Q: A lone aspartate stands out in this largely nonpolar site on a STAS domain-containing protein from an unclassified Nocardia. An 81-residue minibinder is modelled against it.

The target sequence: MQQRSHGANVVLAVEGEVDMSSAPVLNSALEQALRAHPPVLVVDMSKVEFFGSAGMSVLIAASDAQPNTLRVVPSYAVRRPIEVAALDQLLALFDTVEAALAAGGTPPIG

The starting binder: NEEEEEEKKKIKKYEKIMMNRLDEFEKELEDGDEDKEEKLKRFKKKFRKLIKKFKKSGGNAESRRAFLYLYIEVIFEFLNQ

The predicted pose of the binder on its target:
């Protein structure tokens, strides 16, 4: 996982598999990035090949802890479970990092 | 009291999203998975009881996340993952 600053915003790039063994690493990276209370934290998961319930729980907890901060750029492996669970109403999903950074301060409602 | 009202709004939102989705899952399973259908009905009853309890107590962020974690586990079980 690699973190980058983009002005006051943060971009966290995630690759490979997010399962029970790797989800704690994602959680620690999110907690670290969120400590500075960036206006936007983009989690780029466009290259994630597997995404399980442990990873989903980590994303939801981060979003719930700091509302309107977390923006997710999903791969298909990430997007599909989120949409099936109807949790795309709680997680702000974007097609690209650029779109996630350019979006206004208030995520879509609903 | 503003914090209590905000928690009520969040719980109501989560309840709506999760219950609607569980209702949809129940309909999607009609085609011959009776064990999963019965399990979903039991889970829906448990879920309604928990939500009623949290509404009575006012709820908090920790309780709200517990609902989400339980819901996530159930959804992934039905995704065959």
């Amino acid at each position: 996982m690699q973190q980058r600053s983009h002005g006051a915003n943060v971009v966290l790039a995630v690759e490979g598999e997010v399962d029970m063994s790797s989800a704690p690493v994602l959680n620690s990276a999110l907690e670290q990035a969120l400590r500075a209370h960036p206006p936007v934290l983009v989690v780029d998961m466009s290259k994630v090949e597997f995404f399980g319930s442990a990873g989903m729980s980590v994303l939801i907890a981060a979003s719930d802890a700091q509302p309107n901060t977390l923006r997710v750029v999903p791969s298909y492996a990430v997007r599909r479970p989120i949409e099936v669970a109807a949790l795309d109403q709680l997680l702000a999903l974007f097609d690209t990092v650029e779109a996630a950074l350019a979006a206004g301060g208030t995520p879509p409602i609903g | 009291n503003e914090e209590e009202e905000e928690e009520k709004k969040k719980i109501k939102k989560y309840e709506k999203i999760m219950m609607n989705r569980l209702d949809e899952f129940e309909k999607e399973l009609e085609d011959g998975d009776e064990d999963k259908e019965e399990k979903l009905k039991r889970f829906k009853k448990k879920f309604r009881k928990l939500i009623k309890k949290f509404k009575k107590s006012g709820g908090n962020a920790e309780s709200r996340r517990a609902f989400l974690y339980l819901y996530i586990e159930v959804i992934f079980e039905f995704l065959n993952q």

How do they meet?

A: All structures and outcomes here are computed, not measured. The binder's third helix lays L68, Y69, Y71, I72, I75, F76 and L79 across a target surface that includes M56, I60, P81, V84, A85 and L87. Binder R64 and R65 form salt bridges to that aspartate, target D64, and Y14 hydrogen-bonds to it. From the first helix, I17 and R21 reach the stretch from target V84 to L90. Each trial edits the incumbent, the best binder so far.

Q: What is the verdict on I72→S with L79→S?

A: Strongly detrimental, by prediction. I72 sits mid-interface against target M56, I60 and L87, while L79 covers target P81 and V84. With serines, no reliable complex emerges. Lost nonpolar burial is the likely cause, though the two edits can't be separated.

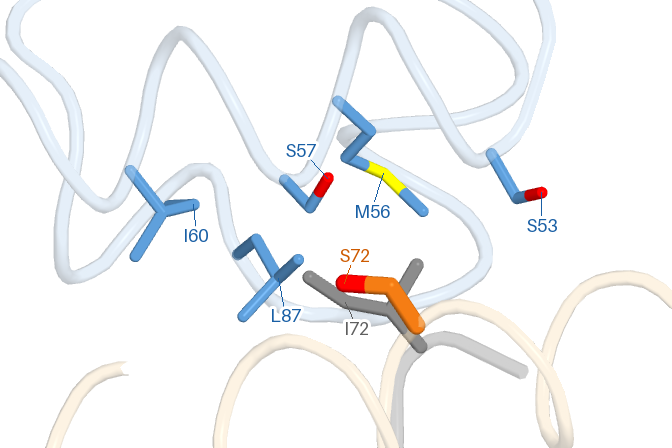
I72→S beside target S53, M56, S57, I60 and L87, with the old side chain gray, the new one orange and target residues blue. Each close-up shows one of several predicted models, with close polar atoms joined by dashes; the description keeps to bonds found in a majority of the models.

Q: Is binding lost with R64→A and L79→N?

A: Yes, predicted binding declines steeply, and the binder's placement becomes uncertain. Alanine cannot keep the salt bridge to target D64, and polar asparagine probably suits target P81 and V84 poorly.

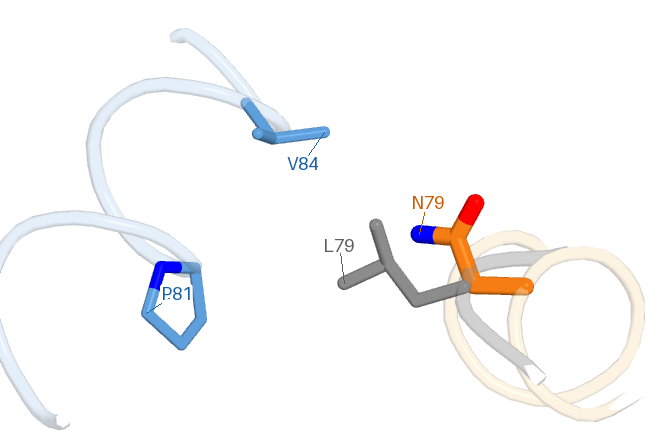
L79→N near target P81 and V84, with the variant overlaid on the earlier pose.

Q: Could R65→K and Y69→K cost the binder some grip?

A: No, the modelled grip stays about as before. Position 65 gives up its salt bridge to target D64, and K69 only grazes target S57, where tyrosine rested on S57 and A61. Binder K10 now pairs with D64, perhaps compensating. The incumbent stays.

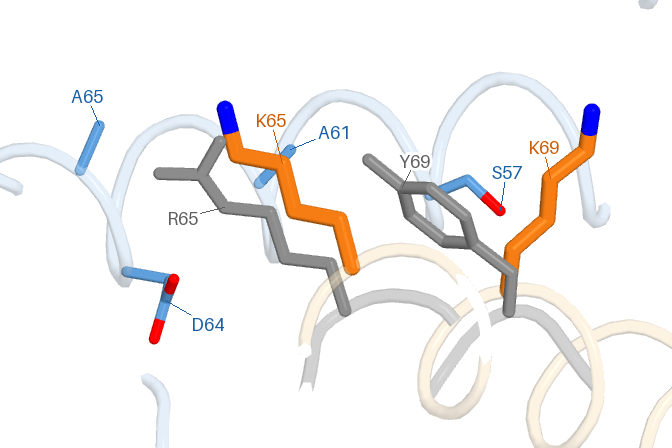
R65→K and Y69→K with target S57, A61, D64 and A65.

Q: What is the expected affinity change for F76→N with Q81→A?

A: None to speak of. F76 lies over target G52, S53, M56 and P81; asparagine instead hydrogen-bonds to S53, which may offset the lost packing. Binder position 81 makes no lasting contact either way.

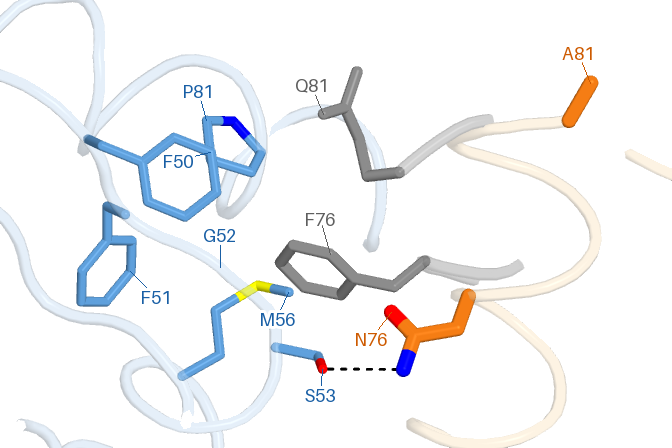
F76→N and Q81→A with target F50, F51, G52, S53, M56 and P81.

Q: With K13→Q and F25→L, is binding stronger or weaker?

A: Neither; it is predicted to be about equal. In the first helix, position 13 eases off target L90 and position 25 leaves target V84. Those contacts appear peripheral.

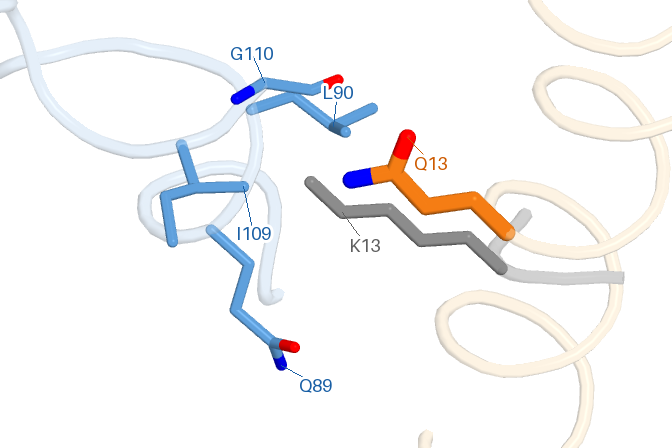
K13→Q near target Q89, L90, I109 and G110.

Q: Do A61→M and I72→M improve binding, or are they a liability?

A: A liability, in the model. Binder position 61 stays clear of the target. M72 keeps target S53 and M56 and reaches A85, but loses S57, I60 and L87; binder R65 also loses its salt bridge. Branched isoleucine may fill this spot better than flexible methionine.

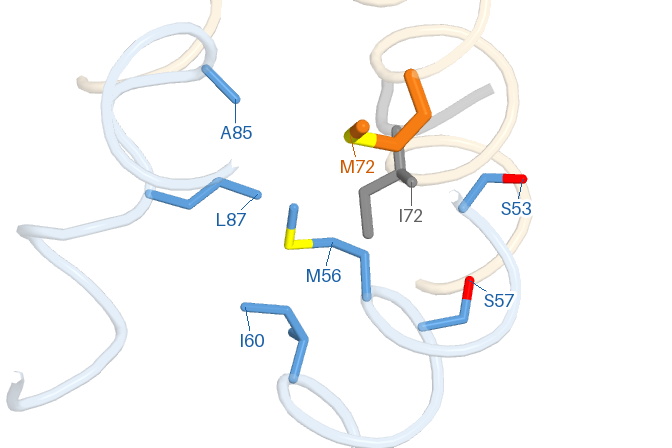
I72→M among target S53, M56, S57, I60, A85 and L87.

Q: And the verdict on E38→K, R48→K and L79→A?

A: Predicted to be detrimental. The first two sit on the second helix, away from the target. A79 still touches target V84 but falls short of P81, and binder I72 slips off target I60. Together with the serine and asparagine variants, this suggests that position 79 needs nonpolar bulk.

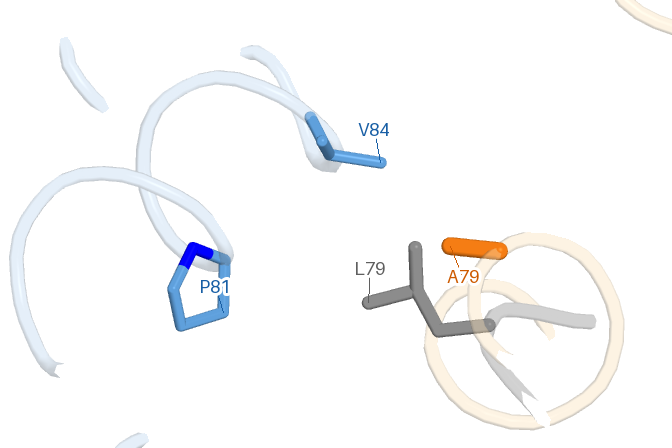
L79→A beside target P81 and V84.

Q: Is binding lost with S63→G and I75→M?

A: No, the prediction is a large gain, and this becomes the incumbent. Position 63 touches the target in neither form. M75 rests on target A85, as isoleucine did, and binder E73 gains a hydrogen bond to target S53. Methionine may let the helix settle better, but the contacts hardly explain so large a change, and neither edit is tested alone.

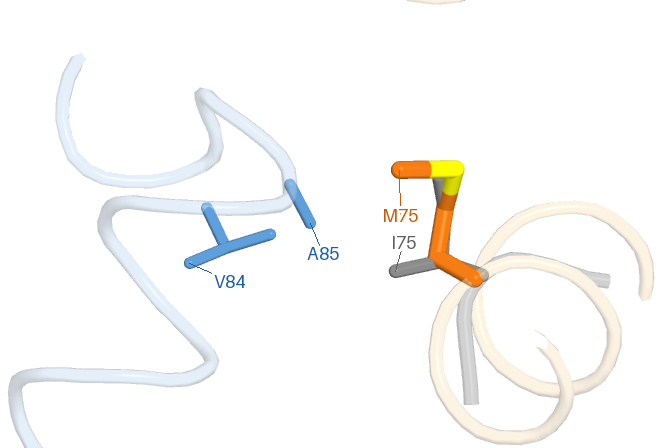
I75→M next to target V84 and A85.

Q: Could Y14→L, Y71→K and E73→Q loosen the grip?

A: Yes, the computed grip loosens greatly, leaving no dependable pose. In the incumbent, Y14 hydrogen-bonds to target D64, E73 to target S53, and Y71 to the backbone of target A85 while its ring meets L87. Lysine on that nonpolar patch is a plausible culprit, though any of the edits could contribute.

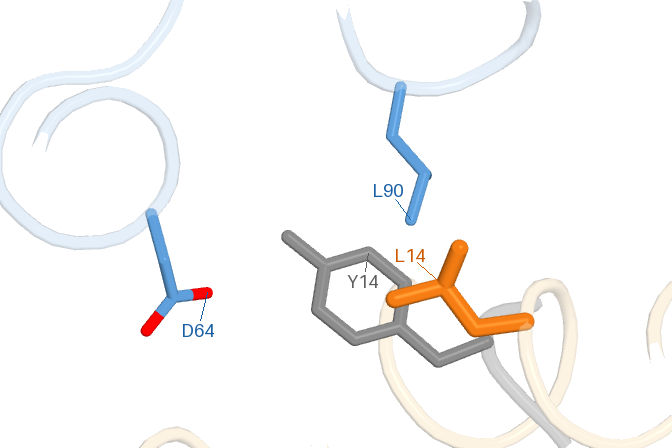
Y14→L near target D64 and L90, with the variant superimposed on the earlier pose.

Q: How is affinity expected to change with Y69→E and F76→Y?

A: It decreases. Y76 keeps phenylalanine's contacts and adds a hydrogen bond to the backbone of target F51. However, E69 only brushes target S57, where the ring used to pack, and binder E73 loses its bond to target S53. Glutamate may be unwelcome near the acidic E73 and target D64; a new hydrogen bond is evidently no guarantee of a gain.

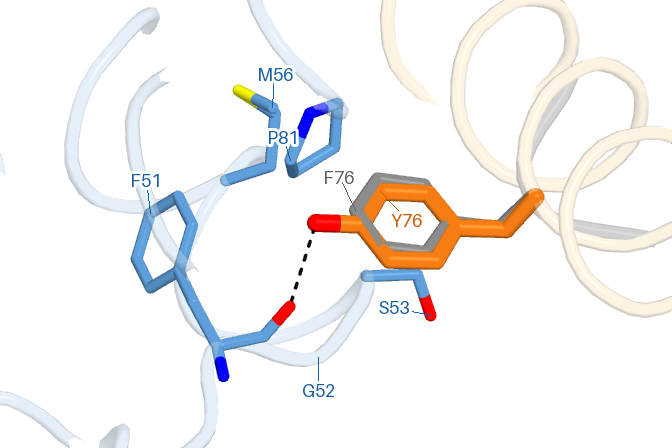
F76→Y with target F51, G52, S53, M56 and P81.

Q: Stronger or weaker with Y71→F and F76→K?

A: Far weaker, by prediction, with no trustworthy docking. Phenylalanine lacks the hydroxyl that bonds to the backbone of target A85, and lysine brings a charge to where a ring covered target M56 and P81. Either could be responsible.

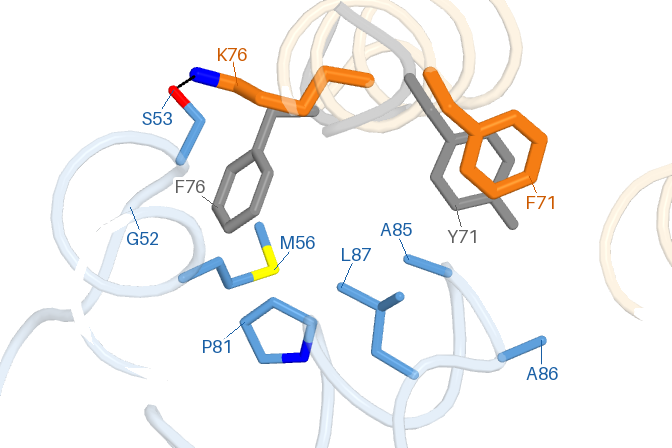
F76→K and Y71→F with target G52, S53, M56, P81, A85, A86 and L87.

Q: Are Y14→D and E73→T an improvement or a liability?

A: A predicted liability. D14 loses tyrosine's hydrogen bond to target D64 and scarcely reaches L90. The shorter T73 no longer bonds to target S53. Both polar links go at once, so their costs can't be told apart here.

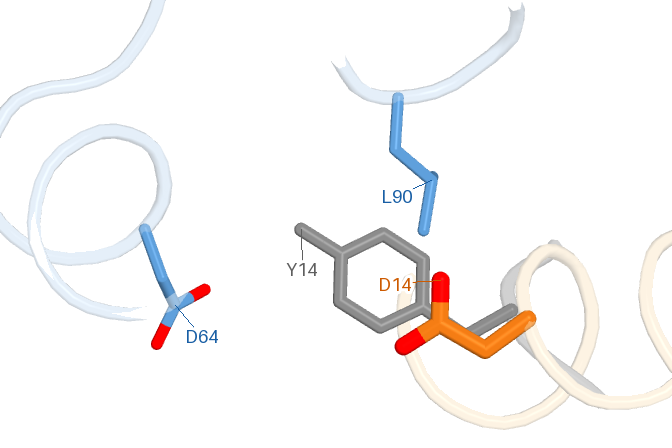
Y14→D near target D64 and L90.

Q: What is the verdict on R65→K with L68→Y?

A: Neutral, as modelled. K65 leaves target D64, and binder K10 again takes up a salt bridge there. Y68 keeps leucine's contact with target I60 and extends to target A61 and D64, while binder I72 loses target L87. Gains and losses seem to cancel.

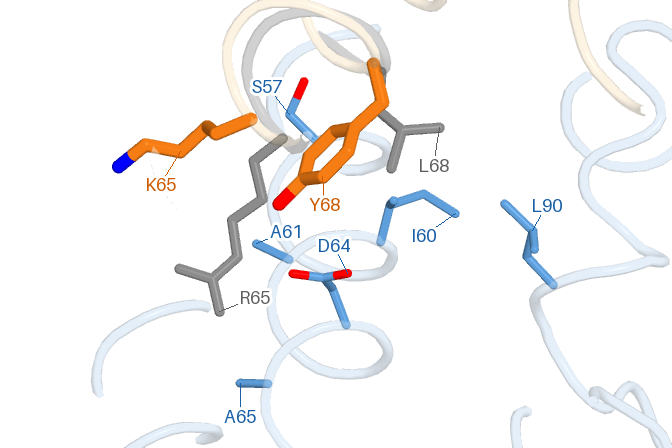
L68→Y and R65→K with target S57, I60, A61, D64, A65 and L90.

Q: Is binding lost with A61→R, L68→V and F76→S?

A: Yes, computed binding declines. Binder R61 newly touches target D64 and A65, and V68 still meets target I60, but S76 only skims target S53 and M56. Binder R65's salt bridge goes, and I72 and L79 each lose some packing. Unlike asparagine earlier, serine offers no hydrogen bond in exchange for the ring, which may be part of the cost.

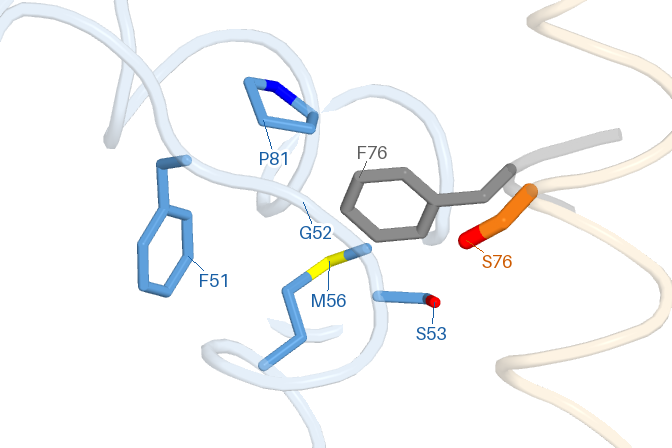
F76→S with target F51, G52, S53, M56 and P81.

Q: Could K13→R, Y14→D and R65→L cost the binder some grip?

A: No, the predicted grip tightens greatly, and this variant takes over as incumbent. R13 lies against target L90, which lysine only grazed in the previous incumbent. L65 trades a salt bridge for packing against target D64, and binder L68 now reaches L90. D14 again loses the hydrogen bond to D64, so that bond is dispensable here. Closer packing may be the reason, but the credit belongs to the set.

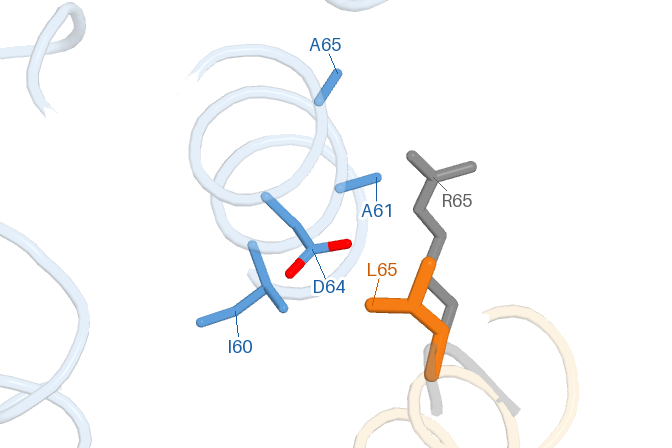
R65→L beside target I60, A61, D64 and A65.

Q: What affinity change is expected from K39→E with Q81→L?

A: Hardly any. Position 39 makes no target contact. The binder's terminal L81 gains target P81, but L79 lets go of that same proline and R21 loses packing on target V84. Contact seems to be redistributed rather than added, and the incumbent stays.

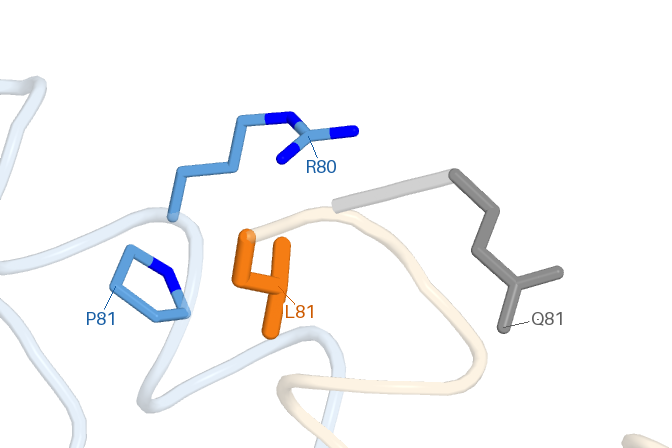
Q81→L near target R80 and P81, with the old binder overlaid on the new pose.

Q: With K10→R and L68→Y, is binding stronger or weaker?

A: Much weaker, the prediction says. R10 forms a salt bridge to target D64 and packs on P67, both of which lysine merely brushed. Y68 keeps target I60 and touches D64 but loses L90, and binder R13, I17 and R21 all shed packing. Tyrosine at 68 is tolerated earlier alongside K65, so the trouble may be R10, or a ring that no longer fits this incumbent.

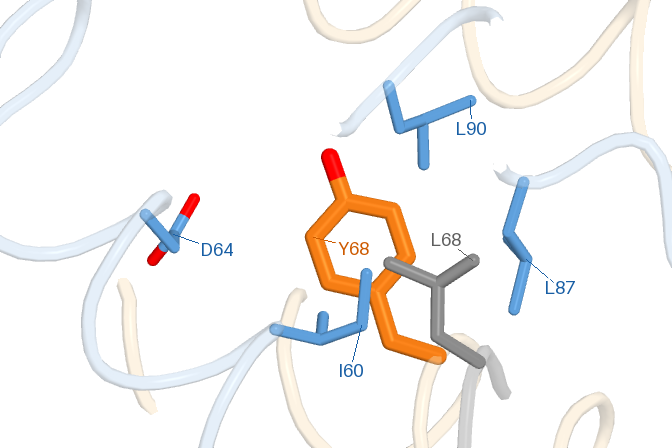
L68→Y among target I60, D64, L87 and L90.

Q: Which design is best overall?

A: The one carrying S63→G, I75→M, K13→R, Y14→D and R65→L. It is predicted to bind far better than the start, with a confidently modelled interface.

Its sequence: NEEEEEEKKKIKRDEKIMMNRLDEFEKELEDGDEDKEEKLKRFKKKFRKLIKKFKKSGGNAEGRLAFLYLYIEVMFEFLNQ

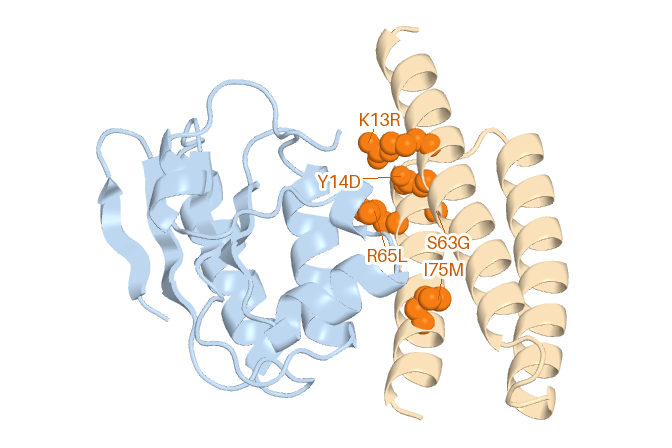
The final complex, with the target pale blue, the binder pale orange and side chains that differ from the start as orange spheres.

Q: So what does this target want from a binder?

A: The predictions favor a nonpolar face on the third helix: leucine at 68 against target I60 and L90, isoleucine at 72 against M56 and L87, methionine at 75 over V84 and A85, and leucine at 79 over P81 and V84. Phenylalanine suits 76, though asparagine is tolerated in the starting design.

Around that face, they favor keeping binder Y71 and R21 bonded to the target backbone, E73 bonded to target S53, and R64 paired with target D64. Binder R13 and I17 cover target L90, and position 65 can be leucine rather than a second charge.

Since edits come in groups, the warnings are inferences: avoid small or polar residues at 72 and 79, replacing Y71, and lysine or serine at 76. Above all, the predictions favor preserving the packing across both helices over adding a salt bridge or hydrogen bond at its expense.